# An antibody Fv against a DUF4145 domain-containing protein

The target is a DUF4145 domain-containing protein from Rhodobacterales.

Target sequence: MMRRLAEVLIIDAYTFRSADDLIRDGDGNLKMMNGLLNEIKSGRTFKLSRNAPKFLEDLKLLGDTAAHSRNYITKKRDIDEFSLKFRMLIEELINLS

Starting binder, with VH and VL each numbered sequentially: VH: EVQLQESGPSLVKPSQTLSLTCSVTGDSISRKPWSWIRKFPGNKLEYMGYINKYGGTNYHPSLKSRISITRDTSKNQYYLQLNSVTTEDTATYYCASHMGSVWGAGTTVTVSS VL: DIVLTQSPATLSVTPGDSVSLSCRASQSVGDALHWYQQKSHESPRLLIKYASRLESGIPSRFSGSGSGTDFTLSINSVETEDFGMYFCQQGYDDPFTFGGGTKLEIK

Structure prediction before any mutation:
């Protein structure tokens, strides 16, 4: 759910900059989430806030572990911090679209 | 074929509000961002701002207190409003697609008493 | 604001010459540097996007190179229709900015 929203907004940011070739593989298919995150972290197409690359890495790691995300976010403080960072990322990506 | 056409006054008095319309054909304005750009005498270009597909706006900081970019998706038009103009706002005003792949013909606005 | 400095301000050439126009950014803009042409009494026309990507419909005699802070627009064998103003523009960081332009004129 959170990953899908970020994925859509990243695709939008690249598509409307006419840079969507950077988020496609050699066969022309859109990259999976890990490939999208790697491309946006490169910082070659548009500037990201200082904290966005770090949080994008956190999203990628959560997707890669195959563990349930609930098991990694067990304290209220951790949930609140994650939610704030995610909201900030989404607001940034919307403004880039 | 996407086409953009600016319309509005060619003469505006100082302290008044400059209002321009961009009419877009061949594409829906709700699907991508659209921009206002102006060219001053002396060939200086300024990117004034844009409105994105979600209706959010981004403005040049020097204009932020005076500028408004809005849209009417039912008419497929977007608008520039620039308040409290001075003679320094005399320029040719262009609307353009998000990457500058399509531009309007431009409209020259003179700010003079 | 990211300042784009174009040089030379004016470039006088004969049709058939090959030329290079420079654009330097005050800080890195990654690859998000675009080139426009504007002829007298016309709207700007996008030539090159993202430093080196030729826009559809633009002749192959135009090419772009560079990344970060130093960018070049090259015209191989200038044709009479190429005379006019050339602007670079960065789309990397807000506010987007233009260079001051290079005038390409006949000798």
């Amino acid at each position: 759910m959170m990953r899908r929203l970020a994925e859509v907004l990243i695709i939008d940011a690249y598509t409307f900059r006419s840079a969507d070739d950077l988020i496609r593989d050699g066969d022309g298919n859109l990259k999976m989430m890990n490939g999208l995150l790697n491309e946006i972290k490169s910082g070659r197409t548009f500037k990201l806030s200082r904290n966005a690359p770090k949080f994008l890495e956190d999203l990628k790691l959560l997707g890669d572990t195959a563990a349930h995300s609930r098991n990694y976010i067990t304290k209220k403080r951790d949930i609140d911090e994650f939610s704030l960072k995610f909201r900030m990322l989404i607001e940034e990506l919307i403004n880039l679209s | 074929e996407v086409q953009l056409q600016e319309s509005g006054p060619s003469l505006v008095k100082p302290s008044q509000t400059l209002s321009l319309t961009c009419s877009v054909t061949g594409d829906s304005i709700s699907r991508k961002p659209w921009s206002w750009i102006r060219k001053f005498p002396g060939n200086k270009l300024e990117y004034m701002g844009y409105i994105n597909k979600y209706g959010g706006t981004n403005y040049h900081p020097s204009l932020k207190s005076r500028i408004s970019i809005t849209r009417d998706t039912s008419k497929n038009q977007y608008y520039l409003q620039l308040n409290s103009v001075t003679t320094e706002d005399t320029a040719t005003y262009y609307c353009a697609s998000h990457m500058g792949s399509v531009w309007g013909a431009g409209t020259t606005v003179t700010v003079s008493s | 604001d990211i300042v784009l400095t174009q040089s030379p301000a004016t470039l006088s050439v004969t049709p058939g010459d090959s030329v290079s126009l420079s654009c330097r950014a005050s800080q890195s803009v990654g690859d998000a540097l675009h080139w426009y042409q504007q002829k007298s009494h016309e709207s700007p026309r996008l030539l090159i996007k993202y430093a080196s990507r030729l826009e559809s419909g633009i002749p192959s005699r135009f090419s772009g190179s560079g990344s970060g802070t130093d960018f070049t627009l090259s015209i191989n064998s200038v044709e009479t229709e190429d005379f006019g103003m050339y602007f670079c523009q960065q789309g990397y960081d807000d506010p987007f900015t233009f260079g001051g332009g290079t005038k390409l004129e006949i000798k």

All structures and effects on binding here are computed predictions, not measurements.

## CDR-H1, CDR-H2 and the VL loops

Step 1 is VH p.Pro33Lys + VL p.Asp31Asn + VL p.Ala32Asp + VL p.Asp93Asn. VH Pro33 rests on target Phe16, VL Asp31 pairs backbones with target Arg44, VL Ala32 grazes target Arg44 and Thr45, and VL Asp93 forms a salt bridge with target Lys47. Relative to the starting sequence, the set makes a far poorer predicted binder, so the start remains the working design. The variant cannot be placed reliably on the target. Losing the salt bridge or proline's rigidity could matter, but neither is tested separately here.

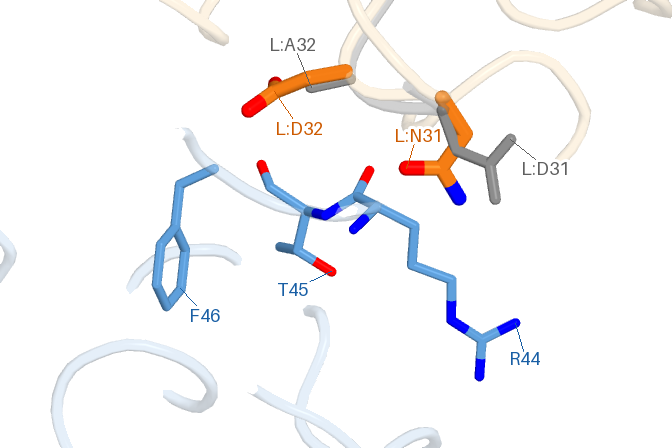
VL p.Asp31Asn + VL p.Ala32Asp laid onto the earlier pose, with old side chains gray, new ones orange, and target Arg44, Thr45 and Phe46 blue. Each close-up shows one of several predicted models, with close polar atoms joined by dashes; the text counts only contacts that most of the models share.

Step 2 is VH p.Tyr50Leu + VH p.Asn52Gln + VL p.Tyr50Asp + VL p.Gly91Ser. VH Tyr50, VH Asn52 and VL Tyr50 hydrogen-bond to the target backbone at Asn95, Ile94 and Arg17, respectively, while VL Gly91 skims target Thr45. The result is likely a far poorer binder and is dropped. No dependable pose emerges. Bonds to a backbone demand exact reach, which these replacements may lack.

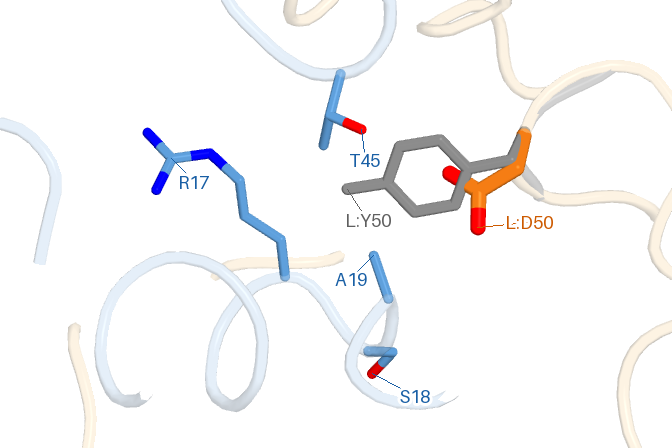
VL p.Tyr50Asp on the earlier pose, beside target Arg17, Ser18, Ala19 and Thr45.

Step 3 is VH p.Lys32Arg + VL p.Tyr92Leu. VH Lys32 leans on target Phe16. VL Tyr92 lies across target Thr45, Phe46 and Lys47 and hydrogen-bonds to the backbone of target Gly43. The computed effect on binding is strongly unfavorable, and the pair is discarded. The new contacts are uncertain, but leucine lacks both the flat ring and the hydroxyl that seem to suit this target loop.

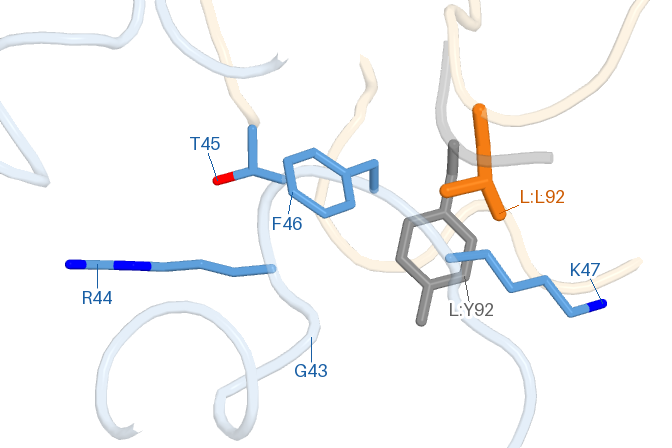
VL p.Tyr92Leu with target Gly43 through Lys47.

Step 4 is VH p.Tyr54Asn + VL p.Gly30Arg. VH Tyr54 touches target Leu9 and Ser97 and hydrogen-bonds to target Asp12, while VL Gly30 just reaches target Arg44. Predicted call: greatly reduces binding, so neither is kept. With no trustworthy pose, possible causes include lost aromatic packing and a new positive charge near target Arg44.

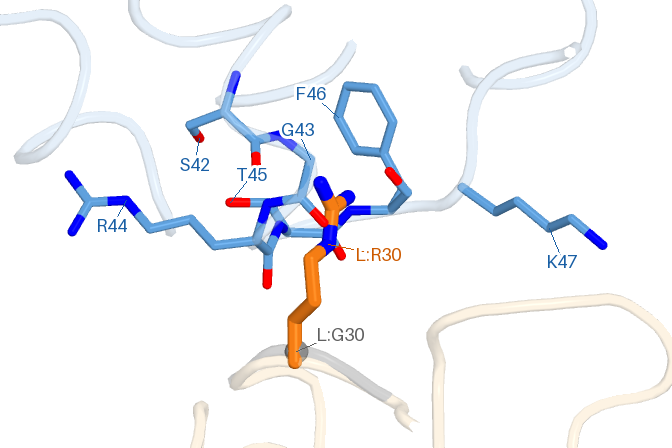
VL p.Gly30Arg on the earlier pose, with target Ser42 through Lys47.

## VH around target Asp12 and Phe16

Step 5 is VH p.Tyr54His alone, replacing the same ring beside target Leu9, Asp12 and Ser97. With this mutation, the binder is expected to bind about equally well, and tyrosine stays. Histidine trades the old contacts for packing against target Ile94. The bond to target Asp12 therefore looks dispensable, at least when another ring fills the position.

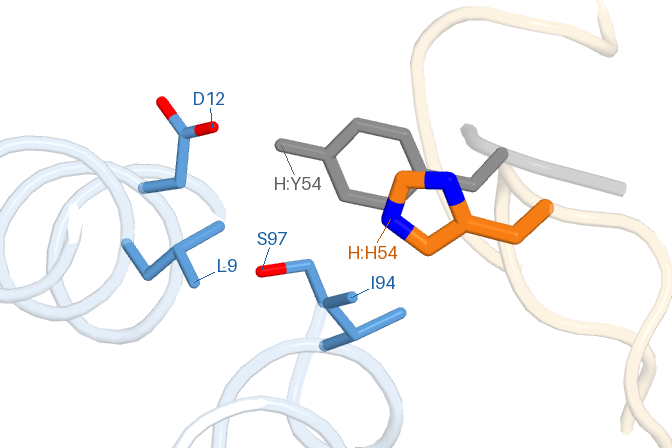
VH p.Tyr54His with target Leu9, Asp12, Ile94 and Ser97.

Step 6 is VH p.Pro33Arg, at the proline resting on target Phe16. Predicted binding is probably indistinguishable from that of the working design, which is retained. Arginine keeps the contact and hydrogen-bonds to the backbone of target Asn95 and Leu96. However, it approaches the like-charged target Arg17, and VH Lys32 and VH Lys53 lose contact with target Phe16. Gains and costs may cancel.

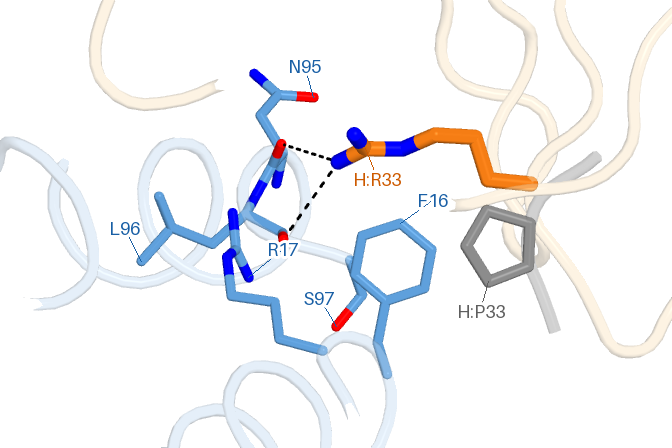
VH p.Pro33Arg with target Phe16, Arg17 and Asn95 through Ser97.

## CDR-L3 and the neighbors of target Phe16

Step 7 is VH p.His98Phe + VL p.Tyr92Ser. VH His98 brushes target Phe16 and Arg17, and VL Tyr92 covers the target loop from Gly43 to Lys47. Relative to the working design, the pair makes a much poorer predicted binder and is set aside. Its placement is unresolved. Serine retains a hydroxyl but is probably too short to stand in for tyrosine, though the VH mutation may also contribute.

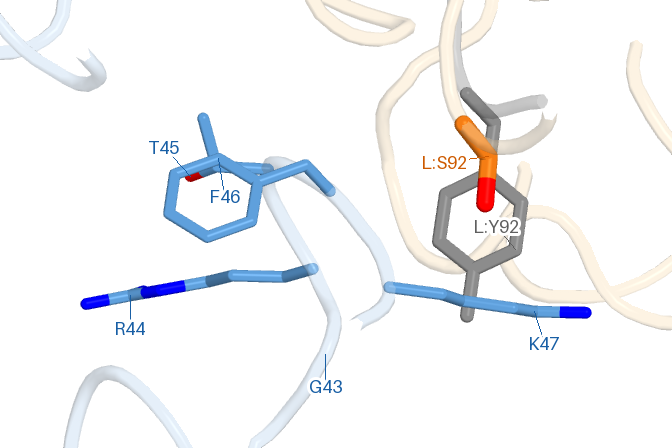
VL p.Tyr92Ser with target Gly43 through Lys47.

Step 8 is VH p.Pro33Gly + VL p.Asp31Asn + VL p.Lys49Tyr + VL p.Tyr92Leu. The old residues meet target Phe16, Arg44, Ser18 and the loop around Phe46, respectively, with VL Lys49 reaching from the framework. This is likely a far poorer binder, and nothing carries forward. No firm pose is found. The leucine shared with step 3 is a suspect, although glycine could also loosen CDR-H1.

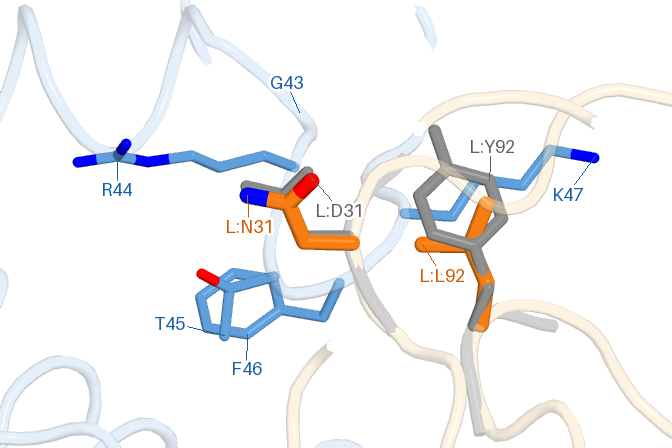
VL p.Tyr92Leu + VL p.Asp31Asn with target Gly43 through Lys47.

Step 9 is VH p.Lys32Val, changing the CDR-H1 lysine that lies against target Phe16. The modelled effect on binding is unfavorable, so lysine stays. Valine still touches the same ring, and the contacts do not explain the decline.

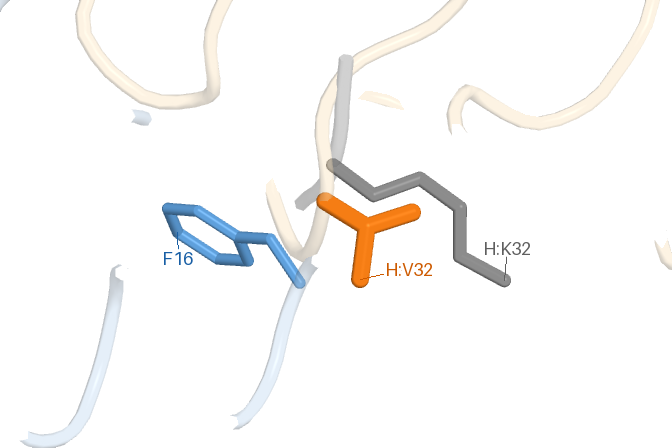
VH p.Lys32Val with target Phe16.

Step 10 is VH p.Lys53Val. This CDR-H2 lysine forms a salt bridge with target Asp12 and also touches target Phe16. Predicted call: enhances binding, and the variant becomes the working design. Valine keeps the ring contact without the salt bridge. Elsewhere, the VL Gly91 backbone gains a hydrogen bond to target Arg17, while VH Lys32 leaves target Phe16 and VL Lys49 leaves target Ser18. A compact nonpolar group may suit this aromatic neighbor, since lysine is costly to immobilize and strip of water.

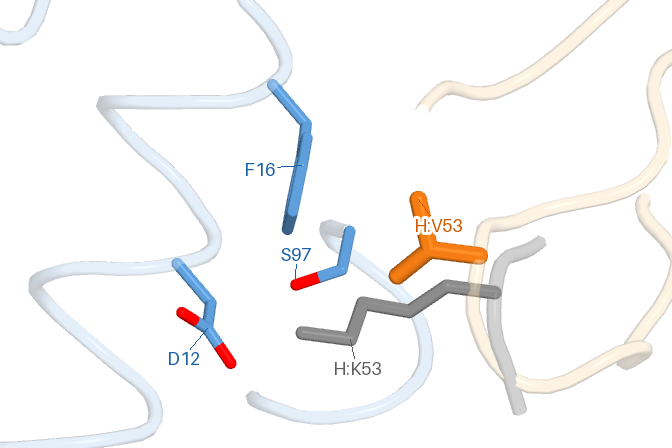
VH p.Lys53Val with target Asp12, Phe16 and Ser97.

## The target's Arg44 loop and Phe16 helix

Step 11 is VH p.Arg31Ile + VH p.Tyr54Gly + VL p.Gly30Gln + VL p.Asp31Glu. VH Arg31 grazes target Phe16, and VH Tyr54 meets target Leu9, Asp12, Ile94 and Ser97. VL Gly30 skims target Gly43 and Arg44, and VL Asp31 pairs backbones with the latter. With these mutations, the binder is expected to bind far worse, so they are dropped. The geometry is too uncertain to read. Removing the whole VH Tyr54 side chain is one plausible cause.

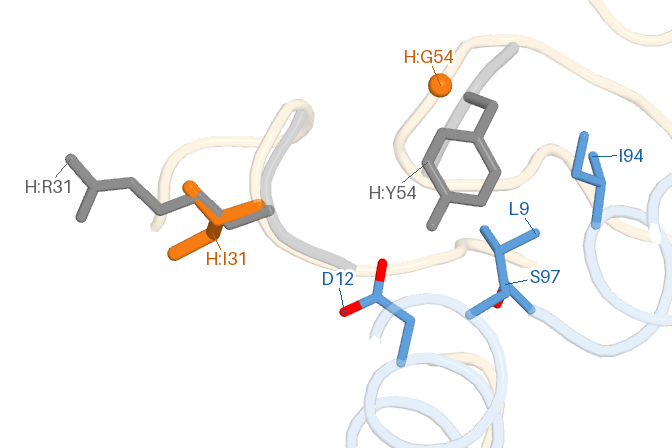
VH p.Tyr54Gly + VH p.Arg31Ile on the earlier pose, with target Leu9, Asp12, Ile94 and Ser97.

Step 12 is VL p.Tyr92Lys alone, at the tyrosine that bonds to target Gly43 and covers target Thr45, Phe46 and Lys47. It is flagged as probably far looser in predicted binding, and tyrosine stays. No reliable pose remains, and this time a single position is responsible. Lysine may be repelled by target Arg44 and Lys47, but loss of the aromatic ring would also fit the leucine and serine variants.

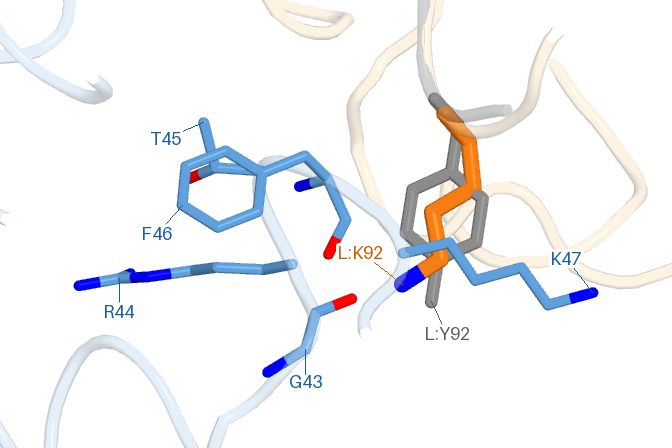
VL p.Tyr92Lys on the earlier pose, with target Gly43 through Lys47.

## The CDRs around target Arg17 and Thr45

Step 13 is VH p.Met99Pro + VL p.Ala32Asn. VH Met99, in CDR-H3, lies against target Arg17, and VL Ala32, in CDR-L1, only brushes target Arg44 and Thr45. Relative to the working design, the pair makes a better predicted binder, and both mutations carry forward.

Proline keeps the contact with target Arg17, and asparagine hydrogen-bonds to the backbone of target Thr45. VL Asp31 also gains a bond to that threonine, and VL Lys49 bonds to the backbone of target Ser18. The polar links from VH Tyr54, VL Arg53 and VL Gly91 to target Asp12, Asp21 and Arg17, respectively, disappear. A closer polar fit at target Thr45 or a stiffer CDR-H3 could explain the gain, but the two cannot be separated.

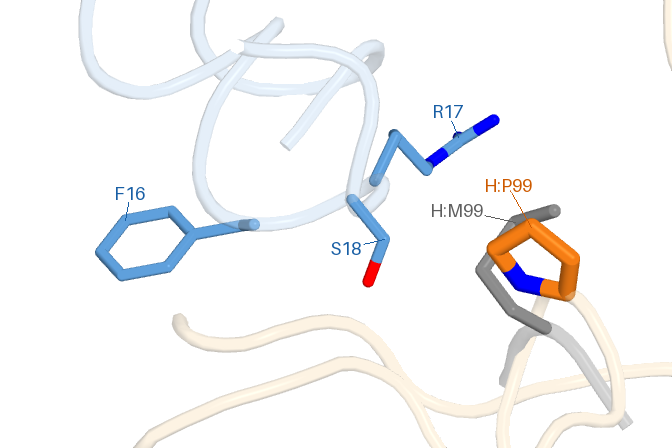
VH p.Met99Pro with target Phe16, Arg17 and Ser18.

Step 14 is VH p.Tyr54Asn + VL p.Asn32Asp + VL p.Tyr50Ala + VL p.Asp93Gln. VH Tyr54 touches target Ile94 and Ser97, VL Asn32 bonds to target Thr45, and VL Asp93 pairs with target Lys47. VL Tyr50 bonds to target Arg17 and covers target Ala19, Leu22 and Thr45. The set is likely a far poorer binder and is discarded. It yields no credible pose. Aromatic surface and a salt bridge go together, and aspartate lacks asparagine's side-chain hydrogen-bond donor, so several causes are possible.

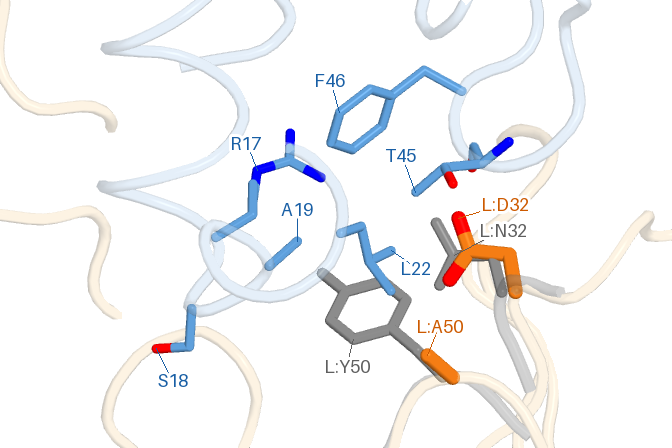
VL p.Tyr50Ala + VL p.Asn32Asp on the earlier pose, with target Arg17, Ala19, Leu22 and Thr45.

Step 15 is VH p.Arg31Lys + VL p.Arg53Pro + VL p.Gly91Thr + VL p.Tyr92Met. VH Arg31 and VL Gly91 graze target Phe16 and Arg17, respectively. VL Arg53 rests on target Leu22, and VL Tyr92 spans the loop around target Phe46. The computed effect is strongly unfavorable, leaving the working design unchanged. New contacts cannot be assigned. The result fits a need for tyrosine at VL 92, though adding proline or replacing glycine could also distort the loops.

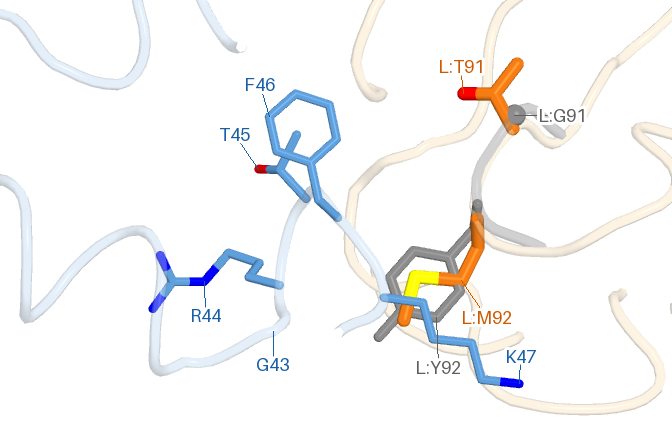
VL p.Tyr92Met + VL p.Gly91Thr on the earlier pose, with target Gly43 through Lys47.

## CDR-H3 and the edges of the interface

Step 16 is VH p.Ile29Ser + VH p.His98Arg + VH p.Ser101Ile + VL p.Glu55Leu. VH His98 now lies against target Arg17, and the others have no lasting target contact. Predicted call: enhances binding, so the whole set joins the working design.

VH Arg98 hydrogen-bonds to the backbone of target Leu96 and Ser97, despite lying near the positive target Arg17. VH Ile101 just reaches target Ser18, while VH Ser29 and VL Leu55 still make no steady contact. The bonds from VH Tyr54 to target Asp12 and from VL Gly91 to target Arg17 return. Arginine suits the exposed carbonyls at a helix end, making it a plausible contributor, but it is not tested alone.

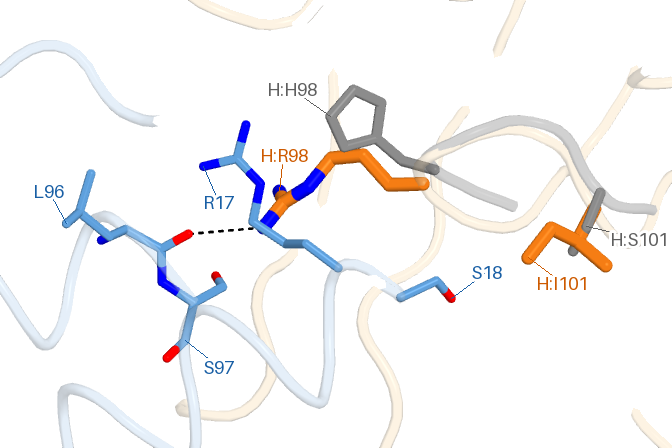
VH p.His98Arg + VH p.Ser101Ile with target Arg17, Ser18, Leu96 and Ser97.

Step 17 is VH p.Gly56Ser + VL p.Asp31Ser. VH Gly56 has no steady target contact. VL Asp31 pairs backbones with target Arg44, bonds to target Thr45 and lies against both. With this pair, the binder is expected to bind about equally well, so the working design stands. VH Ser56 grazes target Ile94 and Asn95, VL Ser31 keeps only the backbone pairing, and VH Asn52 gains a bond to the backbone of target Ile94. Either the aspartate side chain matters little or gains in VH offset its loss.

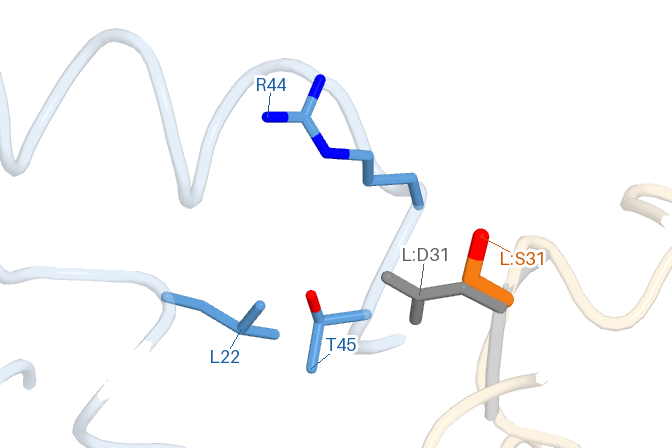
VL p.Asp31Ser with target Leu22, Arg44 and Thr45.

## The whole interface

The best design comes from step 16 and carries VH p.Ile29Ser + VH p.Lys53Val + VH p.His98Arg + VH p.Met99Pro + VH p.Ser101Ile + VL p.Ala32Asn + VL p.Glu55Leu. It is predicted to bind far better than the start, with a confidently modelled interface.

Final binder: VH: EVQLQESGPSLVKPSQTLSLTCSVTGDSSSRKPWSWIRKFPGNKLEYMGYINVYGGTNYHPSLKSRISITRDTSKNQYYLQLNSVTTEDTATYYCASRPGIVWGAGTTVTVSS VL: DIVLTQSPATLSVTPGDSVSLSCRASQSVGDNLHWYQQKSHESPRLLIKYASRLLSGIPSRFSGSGSGTDFTLSINSVETEDFGMYFCQQGYDDPFTFGGGTKLEIK

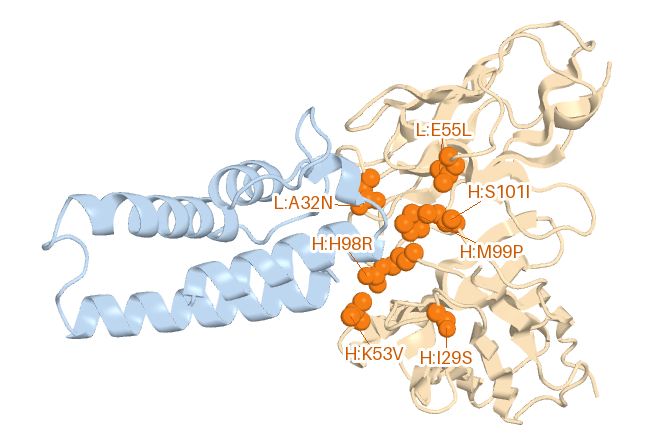
The final complex, with the target pale blue, the binder pale orange, and side chains that differ from the start as orange spheres.

In VL, the predictions most clearly favor Tyr92, with its ring across the target loop from Gly43 to Lys47. The favored design also has VL Tyr50 over target Ala19 and Leu22, an amide at VL 32 for the target Thr45 backbone, and an acid at VL 93 for target Lys47. Support for those positions comes only from combined mutations.

In VH, the predictions favor a compact nonpolar residue at position 53 against target Phe16, even at the cost of a salt bridge. A ring, either tyrosine or histidine, serves at VH 54. Within their respective sets, they favor proline at VH 99 against target Arg17 and a long hydrogen-bond donor, arginine, at VH 98 for the end of the target chain.

The predictions argue against replacing VL Tyr92, putting valine at VH 32, or stripping several aromatic and polar contacts at once. Extra hydrogen bonds alone do not ensure a predicted gain, as arginine at VH 33 shows, so each must be weighed against nearby like charges and the packing it displaces.